The starting design was a 70-residue helical minibinder directed at a histidine phosphatase family protein from Myxococcia.

Target sequence: MEESAPPAPNCELYLVRHAQSEWNASGRWQGQADPPLSPDGRVQASALVARLEAELAGISVTGLVCSDLGRARETAAELGRKFGLIPVSDPELRELDIGEWSGLRRAEIAAQDPELLARFEANDPNARPPGGETRRELRHRARWAIRRIANGDPWGRVLIVSHLGLIRALLPGAEPKNAEFVRVSAADAVTRRLRLESGEEGTGEGPL

Starting binder sequence: SLTTRERFRLYDEAWQREMAAARAELRASGQDGDEEAILDAEDRVDARLTRRLFRAMGLGDDGFLRVLAE

Modelled complex:
């Protein structure tokens, strides 16, 4: 007899990609490096508040959680001021650790190890940037964090400010731009099939 | 208490054990070269382990270890 899991919570999530950082603007890969928001990023964070307010249409937000990286914390601070919530930071919501690739442009990474970069861009779940994480590791900690948040607020509506790589690990094919969000239930986010369909990698912004 | 990496290591060890069993079943049925069957097996194993982990989250590290061990 198969063991049944507890029912998934009815927590609704707004997975927000942080606003533009200085390294988004300059095409440098970030991972867990900590560049600040760019000036355009601060404008985006202010504009995000109005878009989320319109999306919520008067429904209360019950929680605000963010990655502990500065670009996510700064973005979350704008939301916290509007919605009257103190952001709770969580290191398990960090972007993929890309190790030695942090701060490099794609061409520099390709010069070091073009085959590993090709595997990584093809979403090989076991490709590991030197000193970093695999996508399997990212997905596991992301699901754990989401389930923990949902268990603490099972009927909640939670704003989660995180990163492109983490959002895509939960939702294959999602491509939010800086300061954009995807609405999803916690139950859906933690059970999403590993292979739904190939999403094309974004161009013009560095991944991760 | 368990770190994030320790939790993943235990999850991955359980995943590899269950995938070894699933691959043996695929071989026995002649499906070990069937990419869709392999992906389906991987999804089933991941779903089972994910449900077990969620069950254990309120039990602390000892509960987590017991659930993964069965």
């Amino acid at each position: 007899m198969e063991e049944s899991a507890p029912p998934a919570p009815n927590c609704e999530l707004y997975l927000v990609r942080h606003a533009q950082s200085e390294w988004n603007a300059s095409g440098r890969w970030q991972g867990q490096a900590d560049p600040p928001l760019s000036p355009d990023g601060r404008v985006q964070a202010s504009a995000l508040v109005a878009r989320l307010e319109a999306e919520l249409a008067g429904i209360s937000v019950t929680g605000l959680v963010c990655s502990d990286l500065g670009r996510a914390r700064e973005t979350a601070a704008e939301l916290g001021r509007k919605f009257g919530l103190i952001p709770v930071s969580d290191p398990e919501l960090r972007e993929l650790d890309i190790g030695e690739w942090s701060g490099l442009r794609r061409a520099e990474i390709a010069a070091q190890d073009p085959e590993l970069l090709a595997r990584f861009e093809a979403n090989d779940p076991n490709a590991r940037p030197p000193g970093g994480e695999t996508r399997r590791e990212l997905r596991h900690r992301a699901r754990w964090a989401i389930r923990r948040i949902a268990n603490g607020d099972p009927w909640g509506r939670v704003l989660i400010v995180s990163h492109l790589g983490l959002i895509r690990a939960l939702l294959p094919g999602a491509e939010p731009k800086n300061a954009e969000f995807v609405r999803v239930s916690a139950a859906d986010a933690v059970t999403r099939r590993l292979r739904l369909e190939s999403g094309e990698e974004g161009t013009g912004e560095g991944p991760l | 208490s368990l770190t994030t990496r320790e939790r993943f290591r235990l999850y991955d060890e359980a995943w590899q054990r269950e995938m070894a069993a699933a691959r043996a079943e695929l071989r026995a049925s002649g499906q070990d070269g069937d990419e869709e069957a392999i992906l389906d097996a991987e999804d089933r194993v991941d779903a089972r382990l994910t449900r077990r982990l969620f069950r254990a989250m309120g039990l602390g590290d000892d509960g987590f270890l017991r659930v993964l061990a069965e």

All structures and effects on binding described here were computed by structure prediction, and none was measured.

The binder lay against a largely helical, arginine-rich surface of the target. From its first helix, Thr4 and Arg7 engaged target Glu92, Phe8 and Tyr11 rested on target His140, and Arg5 and Asp12 formed salt bridges with target Glu137 and Arg136, respectively. Its second helix presented acidic side chains to target Arg143, Arg193 and Arg195. Binder Leu53, Met57 and Phe64 gathered around target Trp144.

## Mutant 1: Leu53Arg

Binder Leu53, in the second helix, lay against target Trp144. Replacing it with arginine gave a poorer predicted binder. Arg53 kept that contact and hydrogen-bonded to target His140, but the pose shifted and binder Phe8, Leu39 and Asp46 each lost some packing. Despite gains elsewhere, a long, polar side chain apparently suited this spot less well than compact leucine.

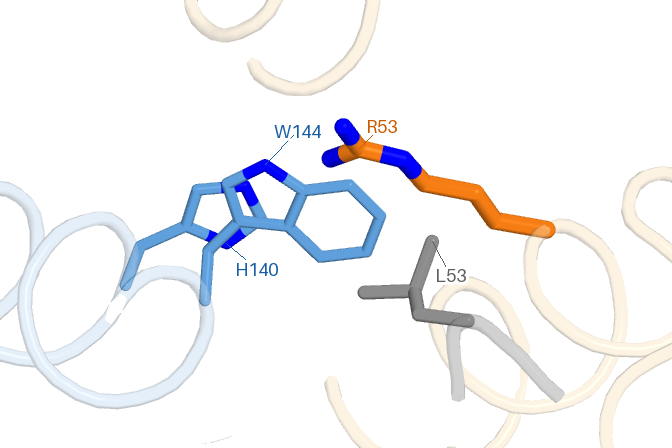
Leu53Arg beside target His140 and Trp144, with the old side chain in gray, the new one in orange and target residues in blue. These views use one predicted model apiece and draw its polar contacts as dashes; the text counts only contacts that most of the models share.

## Mutant 2: Met57Ile

Met57, in the loop after the binder's second helix, touched target Trp144, Arg147 and Arg148. The swap to isoleucine was predicted to be harmless but offered no gain, so the starting design remained the current lead. The shorter Ile57 reached only Trp144, suggesting that the contacts with the arginines contributed little.

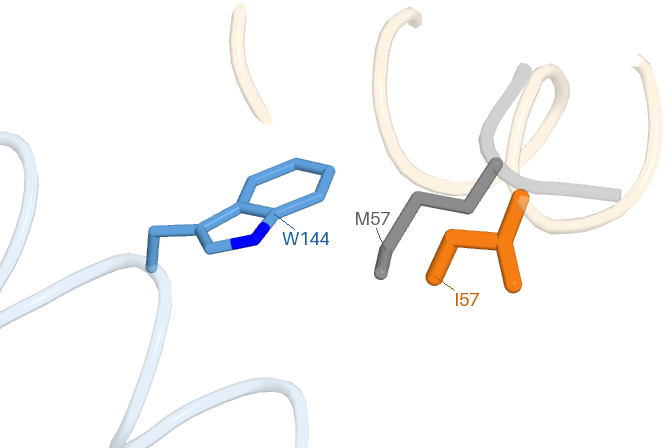
Met57Ile near target Trp144, with the old binder laid onto the new pose.

## Mutant 3: Tyr11Asp

Tyr11, in the binder's first helix, leaned on target His140. Aspartate here was predicted to diminish binding sharply. The mutant could not be placed on the target with confidence, probably because a small, charged group could not replace the nonpolar surface covering the histidine ring.

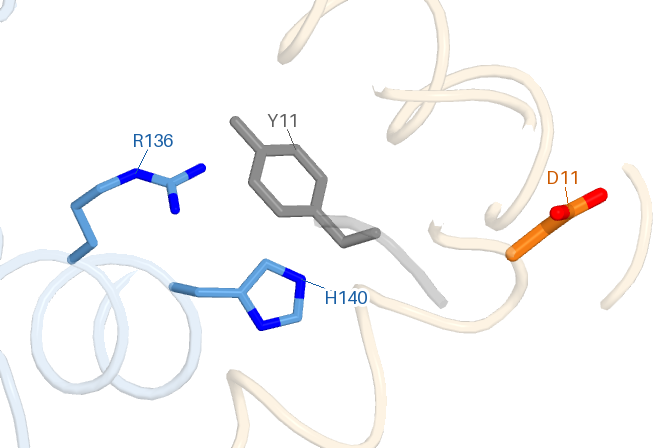
Tyr11Asp laid onto the earlier design's pose, with target Arg136 and His140.

## Mutant 4: Leu39Ala

Binder Leu39, in the second helix, rested against target Arg195. Trimming it to alanine was predicted to be helpful, and this mutant became the current lead. Ala39 still touched Arg195, so the contacts did not explain the gain. A small, helix-favoring residue may have fitted more easily against the target's long arginine side chains.

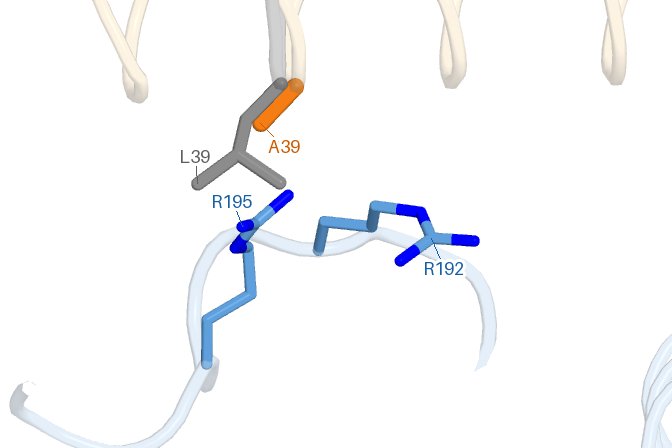
Leu39Ala near target Arg192 and Arg195, with the old binder laid onto the new pose.

## Mutant 5: Glu42Arg

Glu42, about one turn further along the same binder helix, had no consistent partner on the target. With arginine in its place, the design was far inferior by the score. No reliable pose emerged. Reversing the charge plausibly turned attraction to the target's nearby arginines into repulsion.

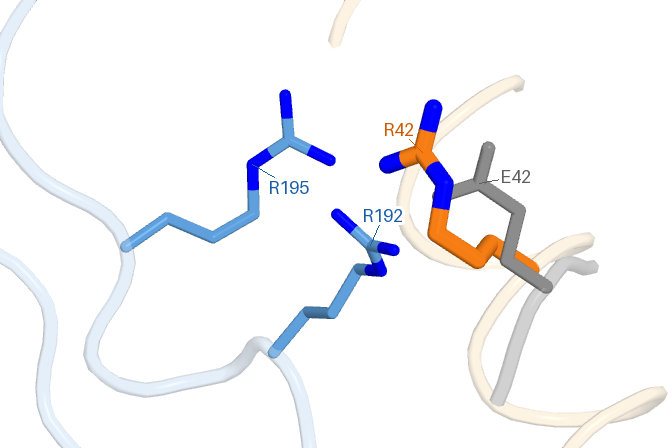
Glu42Arg laid onto the earlier design's pose, with target Arg192 and Arg195.

## Mutant 6: Thr4Asn

Near the start of the binder's first helix, Thr4 hydrogen-bonded to target Glu92 and touched both it and Arg141. The asparagine mutant was a much poorer predicted binder. Asn4 kept the packing without the hydrogen bond, a small change for so large a drop. Asparagine's low preference for helices may have contributed.

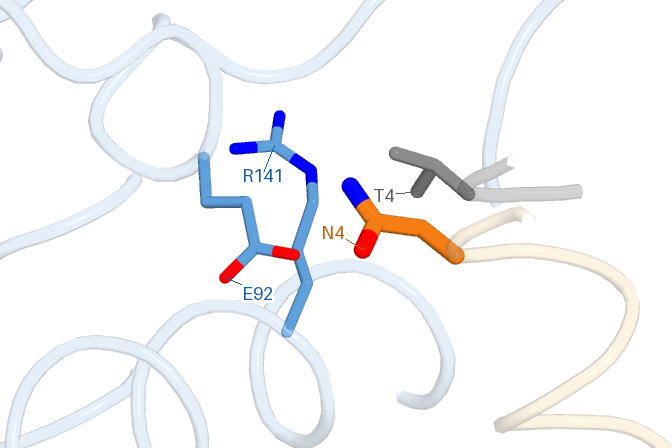
Thr4Asn beside target Glu92 and Arg141.

## Mutant 7: Glu42Ser

Binder Glu42, which lacked a stable target contact, was next changed to serine. This swap was predicted to be very harmful. Ser42 found no partner either, and binder Ala39 came away from target Arg195. Losing the negative charge may have mattered even without a direct contact, and serine also supports helices less well than glutamate.

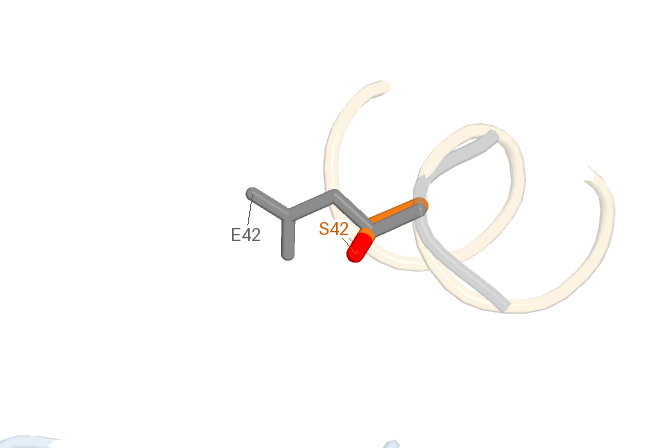
Glu42Ser with the old binder laid onto the new pose and no target residue close enough to be drawn.

## Mutant 8: Leu53Tyr

In the current lead, binder Leu53 only grazed target His140 and Trp144. Tyrosine at this position was inferior by the score. Tyr53 settled against Trp144, but the pose moved: binder Thr4 left target Glu92 and Arg141, while binder Arg5 reached target Asp97, Gly131 and Glu133. As with arginine, a larger and more polar residue seemed to be accommodated only by repositioning the binder.

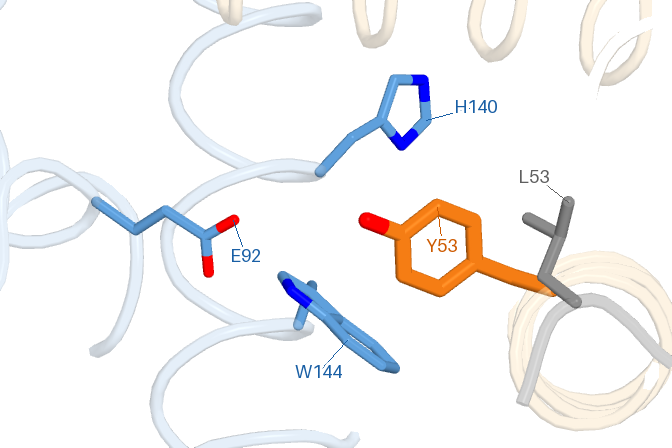
Leu53Tyr with target Glu92, His140 and Trp144.

## Mutant 9: Glu42Gln

Glutamine kept the approximate shape of binder Glu42, still without a regular target partner, while removing its charge. The swap was predicted to diminish binding. Gln42 likewise made no lasting contact. The loss was milder than with serine or arginine, consistent with negative charge being useful here and a glutamate-like side chain retaining part of the benefit.

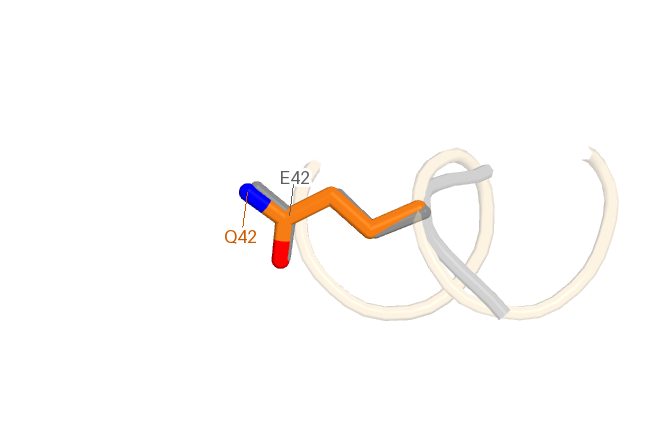
Glu42Gln with the old binder laid onto the new pose and no target residue near enough to be shown.

## Mutant 10: Gln16Tyr

Gln16, in the binder's first helix, had no persistent contact with the target. Introducing tyrosine produced a far poorer predicted binder. Its placement on the target was uncertain, leaving no contacts to interpret. A rigid ring may have been hard to fit near target Arg136, where flexible glutamine could adjust.

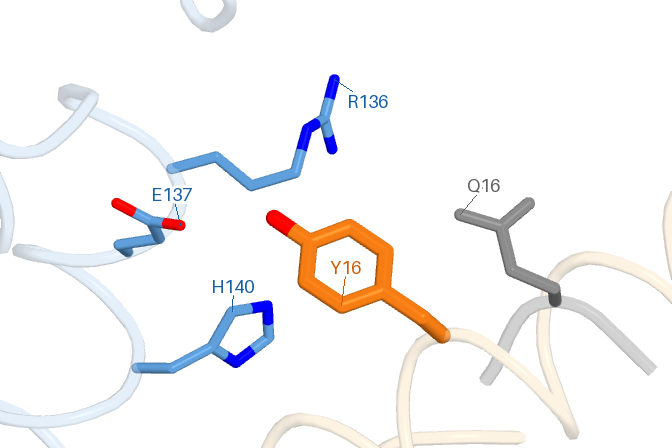
Gln16Tyr with target Arg136, Glu137 and His140.

## Mutant 11: Phe64Tyr

Phe64, in the binder's third helix, had begun against target Trp144 but no longer touched the target consistently. Adding a hydroxyl to its ring was predicted to boost binding, and the mutant became the current lead, carrying Leu39Ala with it.

The pose shifted, and Tyr64 lay against target Pro9, Ala150, Asn151, Pro154 and Ala186. It hydrogen-bonded through its own backbone to Asn151 and also bonded to the backbone of target Ala187. A ring able both to pack and to hydrogen-bond probably suited this partly polar patch, outweighing the lost contact between binder Ala39 and target Arg195.

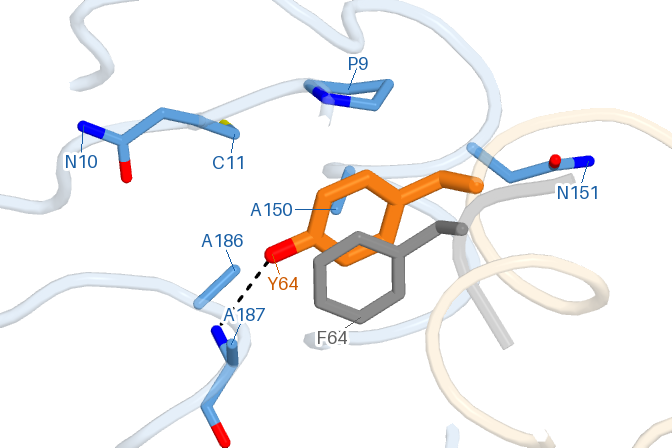
Phe64Tyr among target residues including Pro9, Ala150, Asn151, Ala186 and Ala187.

## Mutant 12: Thr4Arg

Binder Thr4, still hydrogen-bonded to target Glu92 and touching Arg141, was replaced with arginine. The mutant was about equal by the score and was not carried forward. Like asparagine, Arg4 touched both target residues without the hydrogen bond, so that bond appeared dispensable. Arginine's greater helix preference, or its positive charge near Glu92, might explain why it was tolerated.

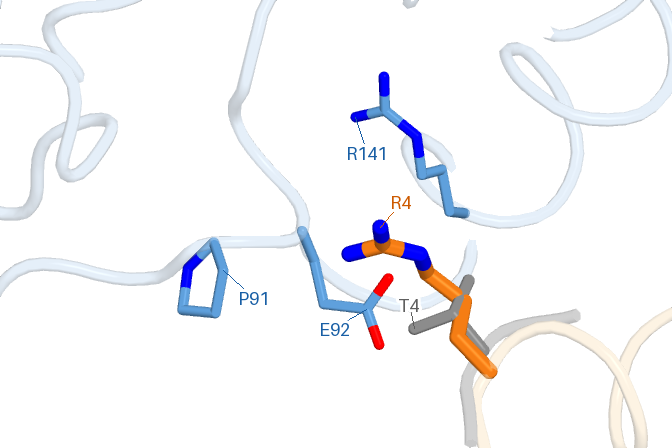
Thr4Arg beside target Pro91, Glu92 and Arg141.

## Mutant 13: Asp12Thr

Asp12, in the binder's first helix, formed a salt bridge with target Arg136. Threonine was predicted to be strongly harmful. The binder adopted a different pose, in which Thr12 hydrogen-bonded to target His140. The charge pair had probably helped to position the helix, a job the neutral hydroxyl could not take over.

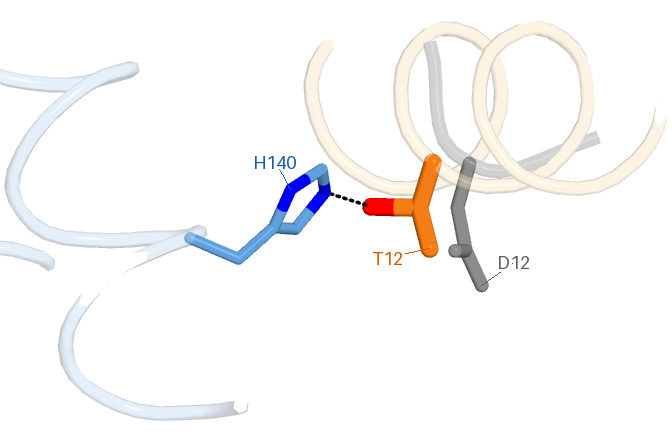
Asp12Thr near target His140, with the old binder laid onto the new pose.

## Mutant 14: Tyr11Ile

Binder Tyr11, still resting on target His140, was changed to isoleucine. The result was a better predicted binder and became the current lead, retaining both earlier accepted swaps.

Ile11 preserved the His140 contact in a shifted pose. Binder Thr4 left target Glu92 and Arg141, while binder Arg5 gained a salt bridge to target Asp97, a hydrogen bond to the Gly131 backbone and packing against Gly132. Taken with the aspartate result, this suggested that position 11 needed nonpolar surface but no ring. A similar rearrangement had accompanied Leu53Tyr, so the new Arg5 contacts were no guarantee of improvement.

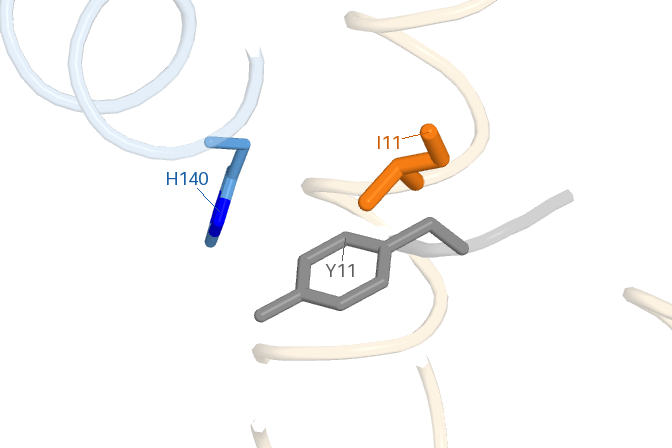
Tyr11Ile beside target His140.

## Mutant 15: Glu35Ala

Glu35, early in the binder's second helix, lay against target Thr203. Shortening it to alanine was predicted to be harmful. Ala35 merely brushed target Leu196, and binder Arg5 lost its packing on target Gly132. Glutamate's reach, and perhaps its charge near this basic surface, seemed to be useful.

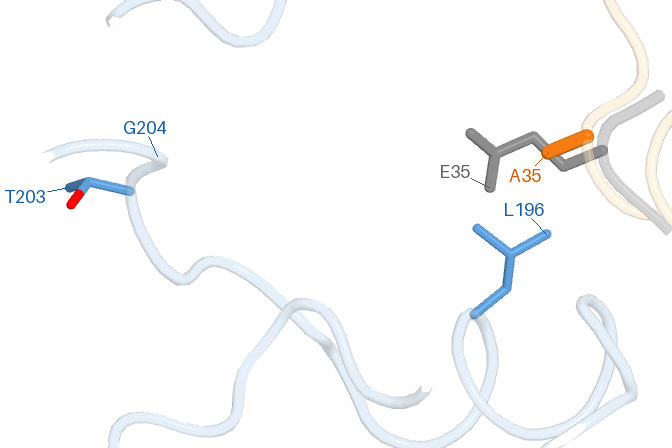
Glu35Ala near target Leu196, Thr203 and Gly204.

## Mutant 16: Leu49Phe

Binder Leu49, in the second helix, had no sustained target contact. Enlarging it to phenylalanine left the design far inferior by the score. Phe49 gained no stable contact, yet the binder took up a different pose. The contacts offered no direct explanation, though the ring may have disturbed packing between the binder's own helices.

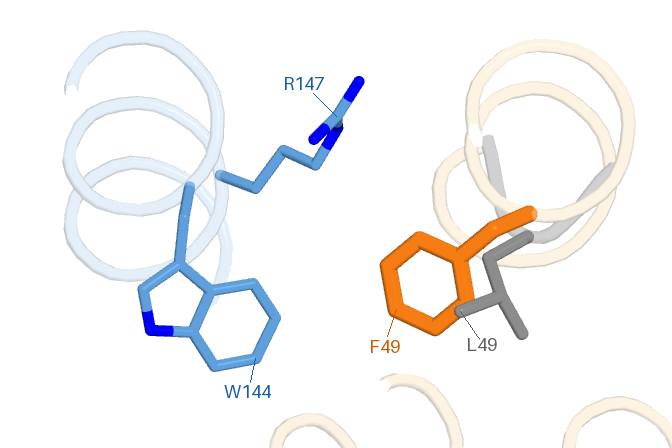
Leu49Phe with target Trp144 and Arg147, the old binder laid onto the new pose.

## Mutant 17: Glu35Phe

Binder Glu35, the neighbor of target Thr203, was exchanged for phenylalanine. This was predicted to diminish binding greatly, and no dependable pose was found. Since alanine had also fared worse, the position probably favored a flexible, polar side chain that hydrophobic bulk could not replace.

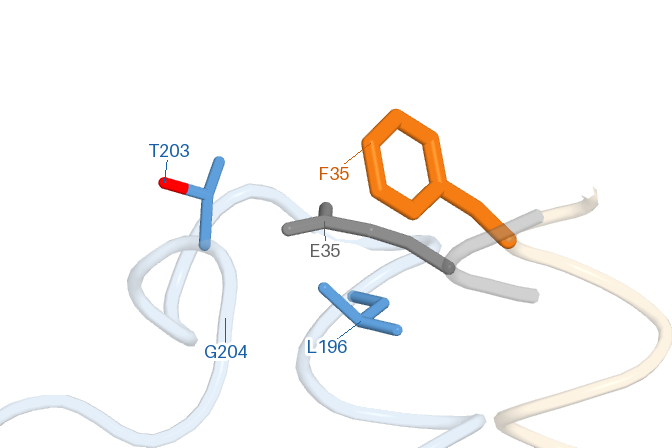
Glu35Phe laid onto the earlier design's pose, with target Leu196, Thr203 and Gly204.

## Mutant 18: Phe8Gln

Phe8, in the binder's first helix, sat among target Glu92, His140, Arg141 and Trp144. Glutamine made it a much poorer predicted binder. The complex could no longer be modelled confidently. The phenyl ring had probably anchored the helix by filling a space lined with aromatic rings and the nonpolar stems of charged side chains.

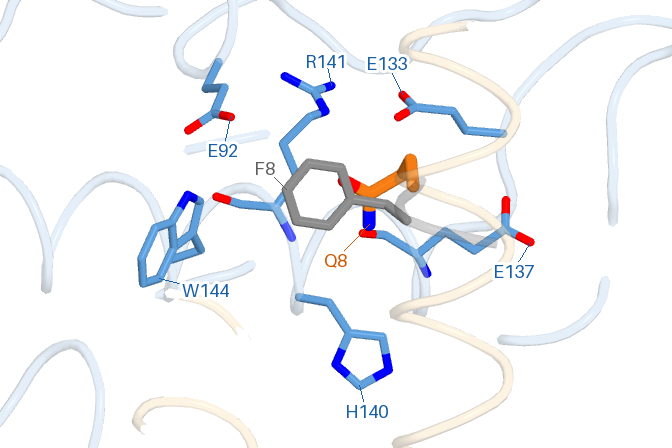
Phe8Gln laid onto the earlier design's pose, with target residues including Glu92, His140, Arg141 and Trp144.

## Final design and target preferences

The best design overall combined Tyr11Ile, Leu39Ala and Phe64Tyr. It was far superior to the start by the score, and its interface was predicted with confidence.

Final binder sequence: SLTTRERFRLIDEAWQREMAAARAELRASGQDGDEEAIADAEDRVDARLTRRLFRAMGLGDDGYLRVLAE

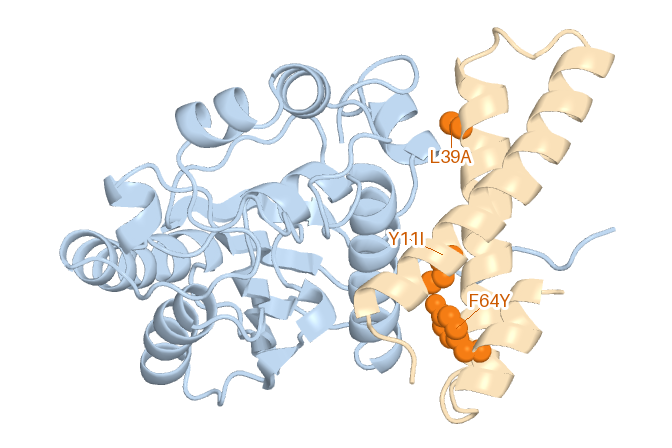
The whole final complex, with the target in pale blue, the binder in pale orange and side chains that differ from the start as orange spheres.

The predictions favored nonpolar contact with target His140 and Trp144, supplied by binder Phe8, Ile11, Leu53 and Met57, with isoleucine also tolerated at 57. Trp15 and Phe54 joined this patch in the final model but were not varied. Alanine was preferred to leucine at binder position 39, and tyrosine to phenylalanine at 64, although Tyr64 was not among the final model's contacts, leaving its role uncertain.

Around this patch, the predictions favored complementary charge. In the final model, binder Asp12 paired with target Arg136, which also hydrogen-bonded to binder Gln16, and binder Glu42 paired with target Arg192, in keeping with its sensitivity to swaps. Untested salt bridges linked binder Glu36 and Asp40 to target Arg193, binder Asp46 to target Arg143, and binder Arg5, Arg7 and Arg9 to target Asp97, Glu92 and Glu137, respectively.

The swaps to avoid, by these predictions, were those that removed the acids at binder positions 12, 35 or 42, put small or flexible polar residues at 8 or 11, introduced asparagine at 4, or added bulk at 16, 49 or 53.